# Side-chain swaps in a minibinder against a periplasmic heavy metal sensor

The target was a bacterial protein annotated as a periplasmic heavy metal sensor. Its binding site was largely helical, with hydrophobic surfaces bordered by basic residues, and extended onto the loop at its C-terminus.

Target sequence: MCQAHMTWWGPGWQYGYGTQAGCGPGSEDYWAGGAFGVRRPLRFLAFKLGLDERQVAELAQILNELKTERAQAAVDHRRTVAGFADALAGDTFDQAKADIAAELRLDSARKLRDAVVRALGRIHALLNLEQRSRLAYLIRTGTLIF

Starting design, a minibinder of 86 residues: SSPEEDRAALLRLFTEFVDKHADDFVAWVSEFMPGSREELLAAIKARAASMSREQLAESFLLSLLFFGDDDDVNEETDRVFERVFQ

Structure prediction before any mutation:
Amino acid sequence: MCQAHMTWWGPGWQYGYGTQAGCGPGSEDYWAGGAFGVRRPLRFLAFKLGLDERQVAELAQILNELKTERAQAAVDHRRTVAGFADALAGDTFDQAKADIAAELRLDSARKLRDAVVRALGRIHALLNLEQRSRLAYLIRTGTLIF
Amino acid sequence: SSPEEDRAALLRLFTEFVDKHADDFVAWVSEFMPGSREELLAAIKARAASMSREQLAESFLLSLLFFGDDDDVNEETDRVFERVFQ
């Protein structure tokens, strides 16, 4: 069955998730390190938007870069929390530690905001008008849930 | 499986995903609305519970792309998405 699990060799987006997806190690590892670097859920978005092979590959790269920025923001959040805790721990309030932690929070928020805006601009340039409208609709309906 | 069964599966899977990534969901949602961690998580889950099958699948898909890691999509999730997004 592994060879029957689609391997799309033609031009455009006809590559399936790796041939091993249903038979062996997770296809996420193959897609992350394979020809297109595509995450498993991205294939559903590609279908919803009608993305071609190039668009899928570029979108995967954009999303991976955002994931890296979110990971850094999570680190900065933990450091901020630790800094505020350290400011409270002593016999006197440590204003300097609190101020440093607060600045880290602000800087982290600015960096993540800039990364999101940059990613949105890259996605906009990547997509055609119909694809943009479909994605905007998905974002409006999905983002209202969180 | 029926549309009702698929919706129930999506709700369970999404709820499990929210619980796994609760810090990310709370951090993100707290930018838009006030509340304690528990209040924000309850609001997310309550909103999900009110959604149609299709809305829930779309929201879960976007959340997976935005917050997910490599092991958050299993075979059950894939099969439900295939049925809903076909």

In the starting complex, binder helix 3 lay across the site, helix 4 met the target around Arg43 and Phe44, and helix 1 reached target Phe146. Each mutant was made from, and compared with, the best design so far, called the current lead. All structures and outcomes were computational predictions, and none was measured.

## Helix 3 and the flanking helices

The first mutant was Leu61Ala+Asp78Asn. Binder Leu61 had rested on target Pro41 and Phe44, while Asp78 had touched the same Phe44 and formed salt bridges with target Arg40 and Arg43. Under this variant, interaction was predicted to be strongly disfavoured. No reliable complex emerged, plausibly because hydrophobic bulk and a complementary charge were removed together.

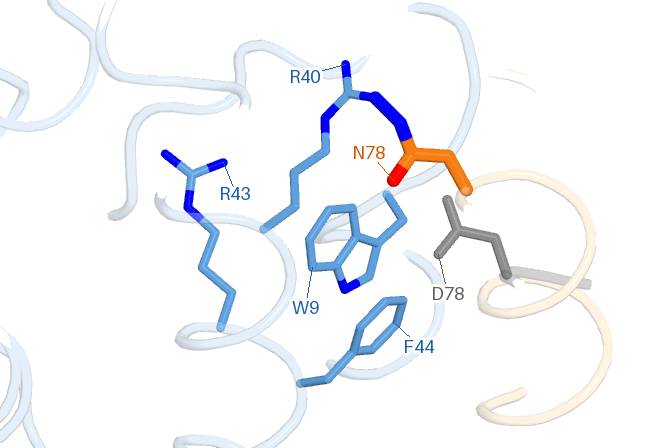
Asp78Asn beside target Arg40, Arg43 and Phe44, with the old side chain in gray, the new one in orange and target residues in blue. Dashes in these pictures mark polar contacts in a single prediction; the text counts only contacts that most of the models share.

Phe25Tyr+Glu75Gly changed a phenylalanine without a persistent target partner and a glutamate paired with target Arg40. With the current lead as the baseline, predicted affinity stayed about level, and the mutant was not kept. The salt bridge disappeared, but the binder shifted, bringing its Arg47 to target Gly142 and Thr143 and its Met51 to the same glycine. These contacts may have offset the loss.

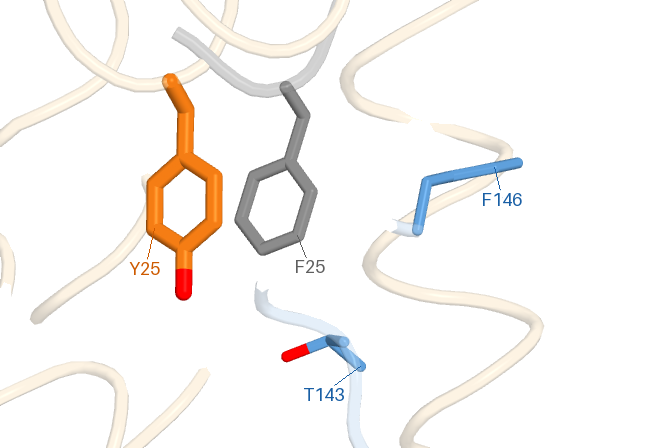
Phe25Tyr with target Thr143 and Phe146.

Ser59Leu enlarged a helix 3 residue that sat against target Gly142. As a result of the swap, modelled affinity decreased. The binder could not be placed with confidence, which suggested that this close approach left little room for leucine.

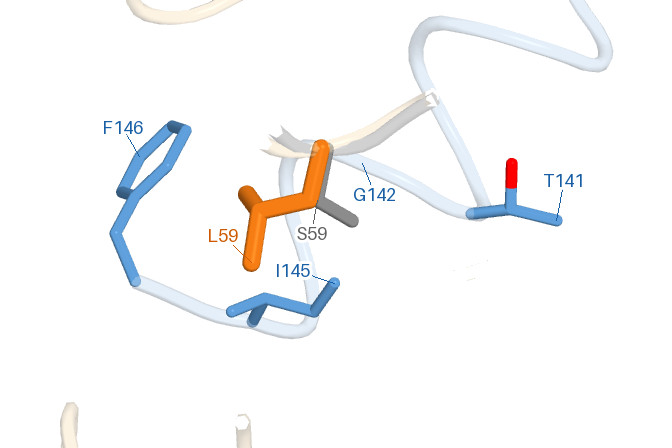
Ser59Leu laid onto the earlier pose, near target Thr141, Gly142, Ile145 and Phe146.

In Met33Ser+Glu58Leu, the loop methionine had no lasting target contact, whereas the glutamate had paired with target Lys48 and touched Leu138. Under this variant, interaction was expected to be essentially unaffected, and the current lead stood. Binder Leu58 lay against target Leu138 and Gly142, apparently trading a salt bridge for packing of similar value.

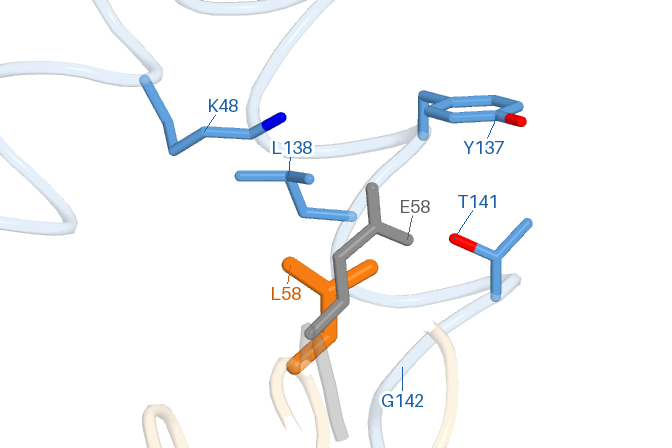
Glu58Leu among target Lys48, Leu138, Thr141 and Gly142.

Phe66Asp+Phe67Glu altered the end of helix 3. Binder Phe66 had packed against target Leu66 and made a backbone hydrogen bond to target Arg70, which Phe67 only grazed. Relative to the current lead, the pair sharply lowered predicted affinity. No dependable pose was found, and placing an acid against a leucine was a likely cost.

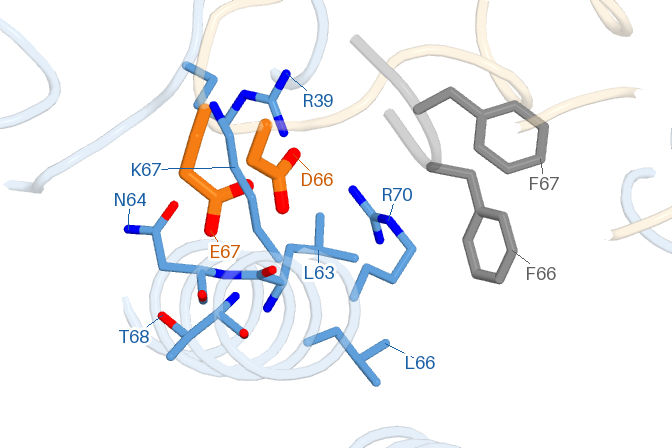
Phe66Asp+Phe67Glu laid onto the earlier pose, near target Leu63, Leu66, Lys67 and Arg70.

Trp28Tyr changed a helix 1 ring that had leaned on target Phe146. As a result, computed affinity decreased. The bound arrangement was uncertain, but the smaller, more polar ring may have filled this space less well in the starting design.

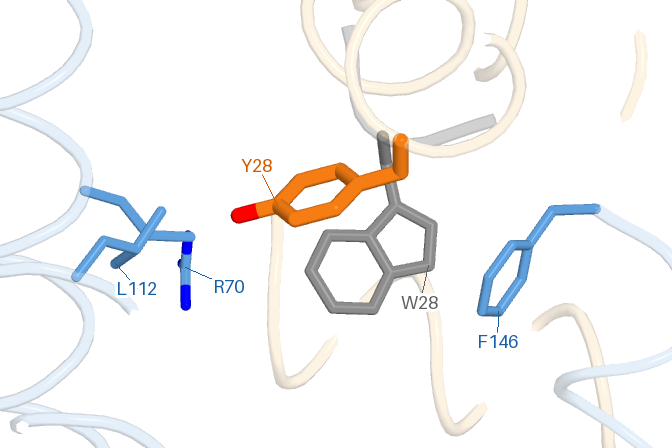
Trp28Tyr laid onto the earlier pose, with target Arg70, Leu112 and Phe146.

Phe66His+Phe67Leu returned to the rings beside target Leu66 and Arg70. Under this variant, interaction was predicted to be heavily disfavoured, with no trustworthy complex. Acidic replacements were therefore not the only costly ones here. Histidine was probably too polar to stand in for binder Phe66, although that swap was not isolated.

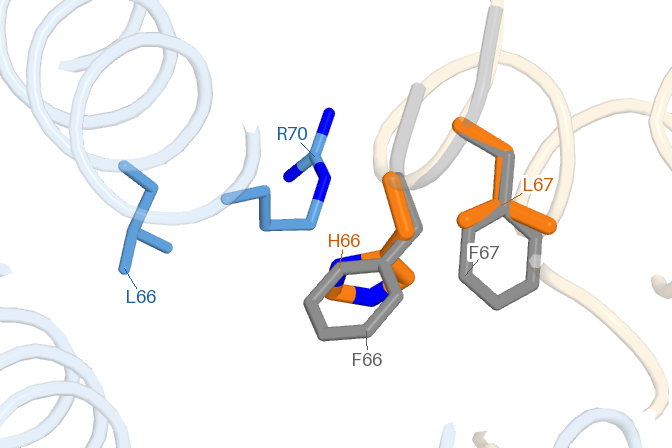
Phe66His+Phe67Leu laid onto the earlier pose, beside target Leu66 and Arg70.

In Met51Gln+Leu65Glu+Phe67Tyr, the leucine had nestled among target Pro41, Leu42, Leu45 and Leu63, with a backbone hydrogen bond to Arg39. The methionine and phenylalanine had only brushed target Thr141 and Arg70, respectively. Against the current lead, the swaps greatly lowered expected affinity. No clear pose remained, and burying a carboxylate in a hydrophobic pocket seemed the likeliest cause.

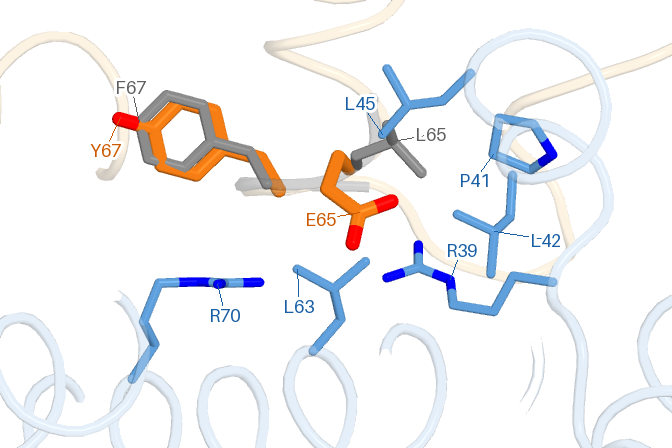
Leu65Glu+Phe67Tyr laid onto the earlier pose, with target Pro41, Leu42, Leu45, Leu63 and Arg70.

## The loop after helix 3 and the faces of helices 1 and 3

Val73Phe changed a loop residue that had touched target Pro41 and made a backbone hydrogen bond to Arg40. As a result of this swap, predicted affinity increased, and the mutant became the current lead. In a shifted pose, the ring spread over target Arg40, Pro41 and Phe44. This broader packing apparently outweighed the lost salt bridge between binder Asp78 and target Arg40.

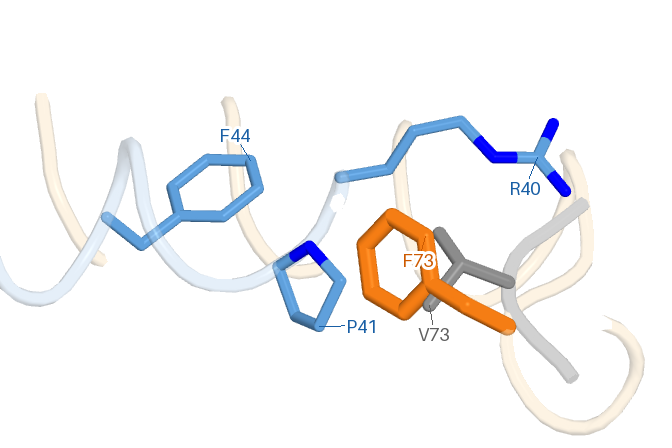
Val73Phe with target Arg40, Pro41 and Phe44.

Phe14Lys+Ala27Leu altered helix 1, where the phenylalanine had lain on target Leu144 and the alanine had no regular partner. Under this variant, interaction was predicted to be favoured, and both swaps were carried forward. Binder Leu27 reached target Ala73, Ala74 and His77, while Lys14 only skimmed target Phe146. The pose shifted again, bringing binder Trp28 to target Leu112 and binder Phe32 to target Ile145, and restoring a starting salt bridge from binder Glu31 to target Arg105. The longer reach of leucine probably helped, though either swap could have driven the shift.

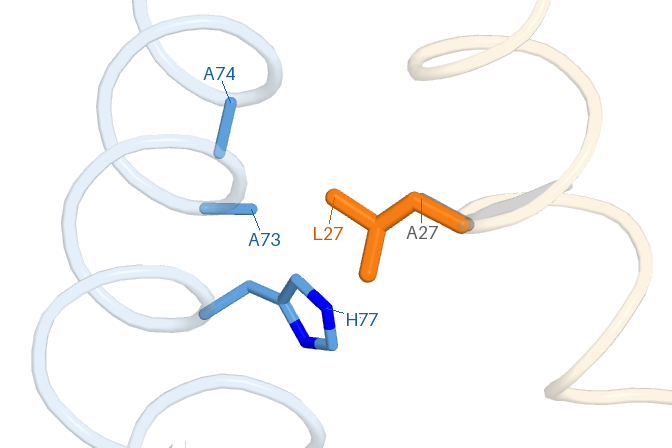
Ala27Leu with target Ala73, Ala74 and His77, the old binder laid onto the new pose.

In Glu58Val+Leu62Phe, both old residues had touched target Leu138; the glutamate had also paired with target Lys48, and the leucine had met target Thr143. With the current lead as the baseline, the pair raised modelled affinity and was adopted. Val58 covered target Leu138, Thr141 and Gly142, and Phe62 reached target Leu135, Leu138 and Ile139. Binder Gln55 gained contact with target Thr141, while binder Asp70 lost a backbone hydrogen bond to target Arg40. Since leucine at position 58 had been part of a neutral mutant, the larger ring at 62 was the likelier, though unproven, contributor.

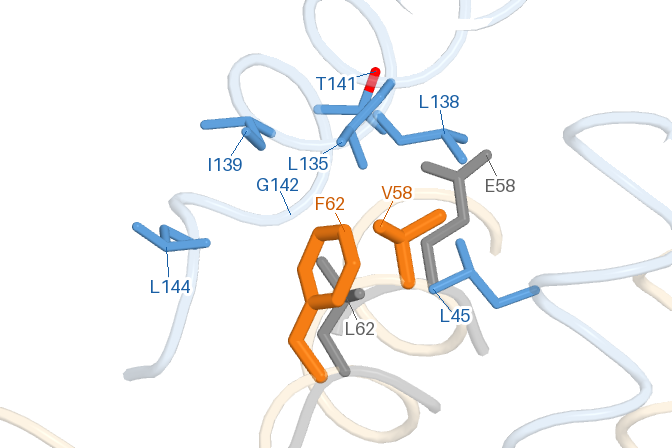
Glu58Val+Leu62Phe among target Leu135, Leu138, Ile139, Thr141 and Gly142.

## Helix 4 and the contacts around the target's C-terminus

Val58His+Arg79Tyr replaced the valine lying on target Leu138, Thr141 and Gly142, along with a helix 4 arginine lacking stable target contact. As a result, predicted affinity decreased. His58 stayed on target Leu138 and hydrogen bonded to Thr141, while Tyr79 found no partner. Binder Ser59 gained a hydrogen bond to the backbone of target Gly142, but binder Phe85 left target Lys48. The new polar contacts seemingly did not repay the lost packing.

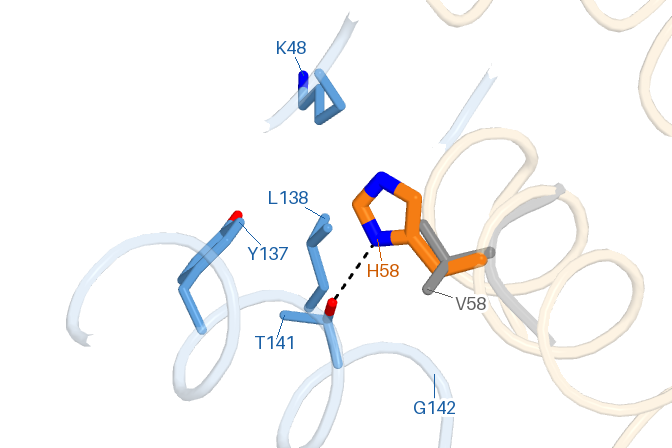
Val58His with target Lys48, Leu138, Thr141 and Gly142.

Val29Ser+Arg79Ile+Phe81Tyr changed that arginine again, together with a valine against target Phe146 and a ring against target Phe44. Under this variant, interaction was expected to be strongly disfavoured. No convincing complex was obtained, perhaps because hydroxyl groups had entered hydrophobic contacts on both flanks.

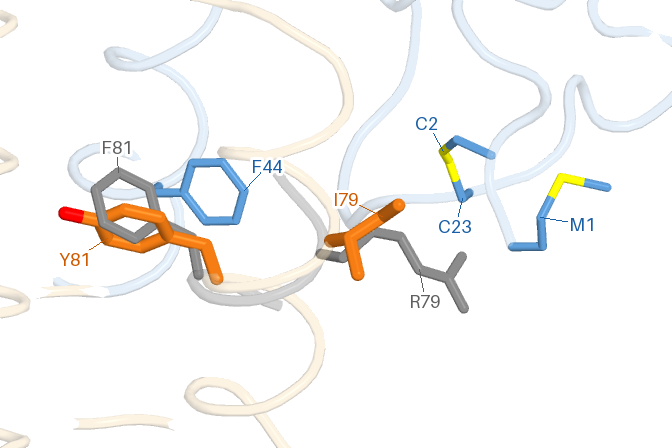
Arg79Ile+Phe81Tyr laid onto the earlier pose, with target Met1, Cys2, Cys23 and Phe44.

## Helices 1 and 2 and the region around the end of helix 3

In Leu27Ala+Phe73Glu, the leucine had covered target Ala73, Ala74 and His77. The phenylalanine had covered target Arg40, Pro41 and Phe44, with a backbone hydrogen bond to that arginine. Compared with the current lead, the pair greatly lowered computed affinity. Binder Ala27 lost contact, and Glu73 retained only target Arg40. Binder Glu73 and Asp78 both formed salt bridges with it, yet charge pairing appeared a poor substitute for the nonpolar surface removed.

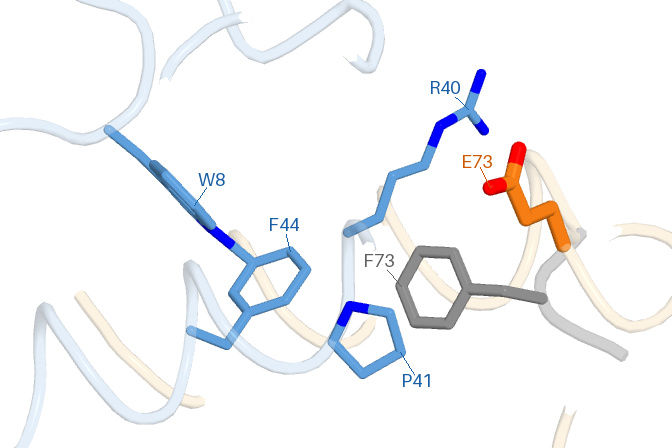
Phe73Glu with target Trp8, Arg40, Pro41 and Phe44.

Leu27Ile+Arg47His+Phe66Arg altered the same leucine, a helix 2 arginine resting on target Thr143 and Phe146, and the ring against target Leu66 and Arg70. As a result of these swaps, predicted affinity decreased steeply. Without a reliable pose the cause stayed uncertain, but arginine at binder position 66 could have both lost hydrophobic packing and repelled target Arg70.

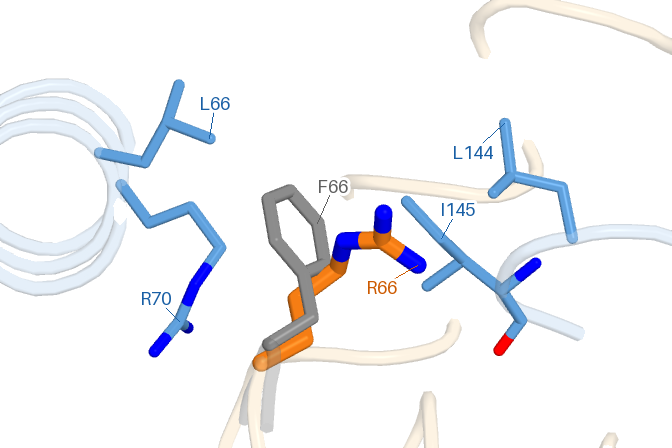
Phe66Arg laid onto the earlier pose, near target Leu66, Arg70, Leu144 and Ile145.

Phe25Met+Arg47Lys+Phe66Ala revisited those contacts of binder Arg47 and Phe66, while Phe25 still had no consistent target partner. Under this variant, interaction was predicted to be severely disfavoured, and the binder's placement was unresolved. Lysine preserved the charge at position 47, so suspicion fell mainly on the missing ring at 66, a loss shared with the other mutants at that position.

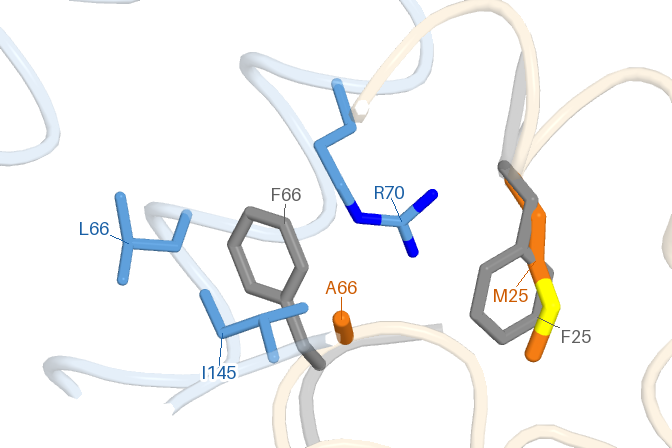
Phe25Met+Phe66Ala laid onto the earlier pose, with target Leu66, Arg70 and Ile145.

In Trp28Tyr+Glu31Leu+Asn74Asp, the tryptophan had contacted target Leu112, Val116 and Ile145. The glutamate had paired with target Arg105 and touched Ala109, and the loop asparagine had no steady partner. With the current lead as the baseline, the swaps raised predicted affinity and were kept. Tyr28 settled on target Ile145 and Phe146, Leu31 lay along target Ala109, Leu112 and Arg113, and Asp74 remained unengaged. Binder Asp24 gained packing against target Arg70, while binder Leu27 left target Ala73. Trp28Tyr alone had been unfavourable earlier, so either the altered pose suited it or Leu31 compensated by taking over target Leu112.

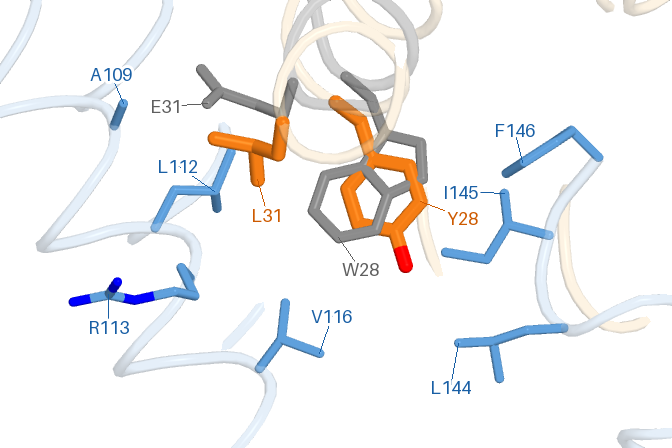
Trp28Tyr+Glu31Leu with target Ala109, Leu112, Arg113, Ile145 and Phe146.

## The interface as a whole

The best design carried Phe14Lys+Ala27Leu+Trp28Tyr+Glu31Leu+Glu58Val+Leu62Phe+Val73Phe+Asn74Asp. It was predicted to bind far better than the starting design, through a confidently modelled interface.

Final sequence: SSPEEDRAALLRLKTEFVDKHADDFVLYVSLFMPGSREELLAAIKARAASMSREQLAVSFLFSLLFFGDDDDFDEETDRVFERVFQ

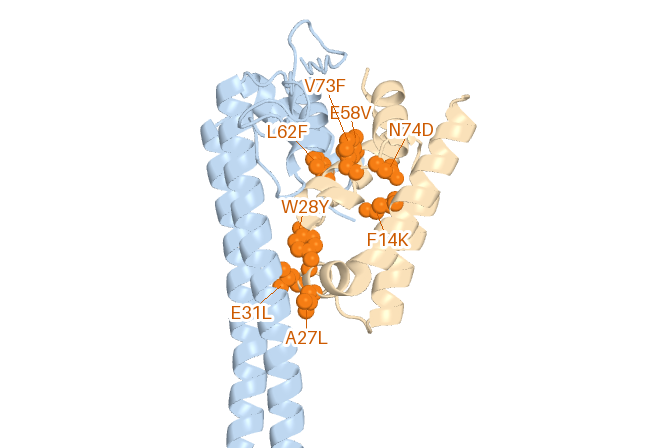
The final complex, with the target in pale blue, the binder in pale orange and side chains that differ from the start as orange spheres.

The predictions favoured a hydrophobic helix 3 at the centre of the interface. Binder Leu61 and Leu65 served the patch around target Pro41 and Leu45, Phe66 covered target Leu66, and Val58 and Phe62 met the surface around target Leu138. Binder position 59, facing target Gly142, did better with a small serine than with leucine.

On one flank, the models favoured phenylalanine at binder position 73, the only gain traced to a single swap. It joined binder Phe81 and Phe85 around target Phe44, with Asp78 and Glu82 pairing with target Arg43. On the other flank, the preferred helix 1 carried leucines at 27 and 31, with an aromatic residue at 28 and valine at 29 against the target's C-terminal loop.

Most swaps came in groups, so these assignments remained inferences. Within that limit, the predictions argued against shrinking binder positions 27, 61 or 66, and against adding polarity or charge at 29, 65, 66, 73 or 81. Salt bridges from binder positions 31, 58 and 75 appeared expendable when new packing took their place.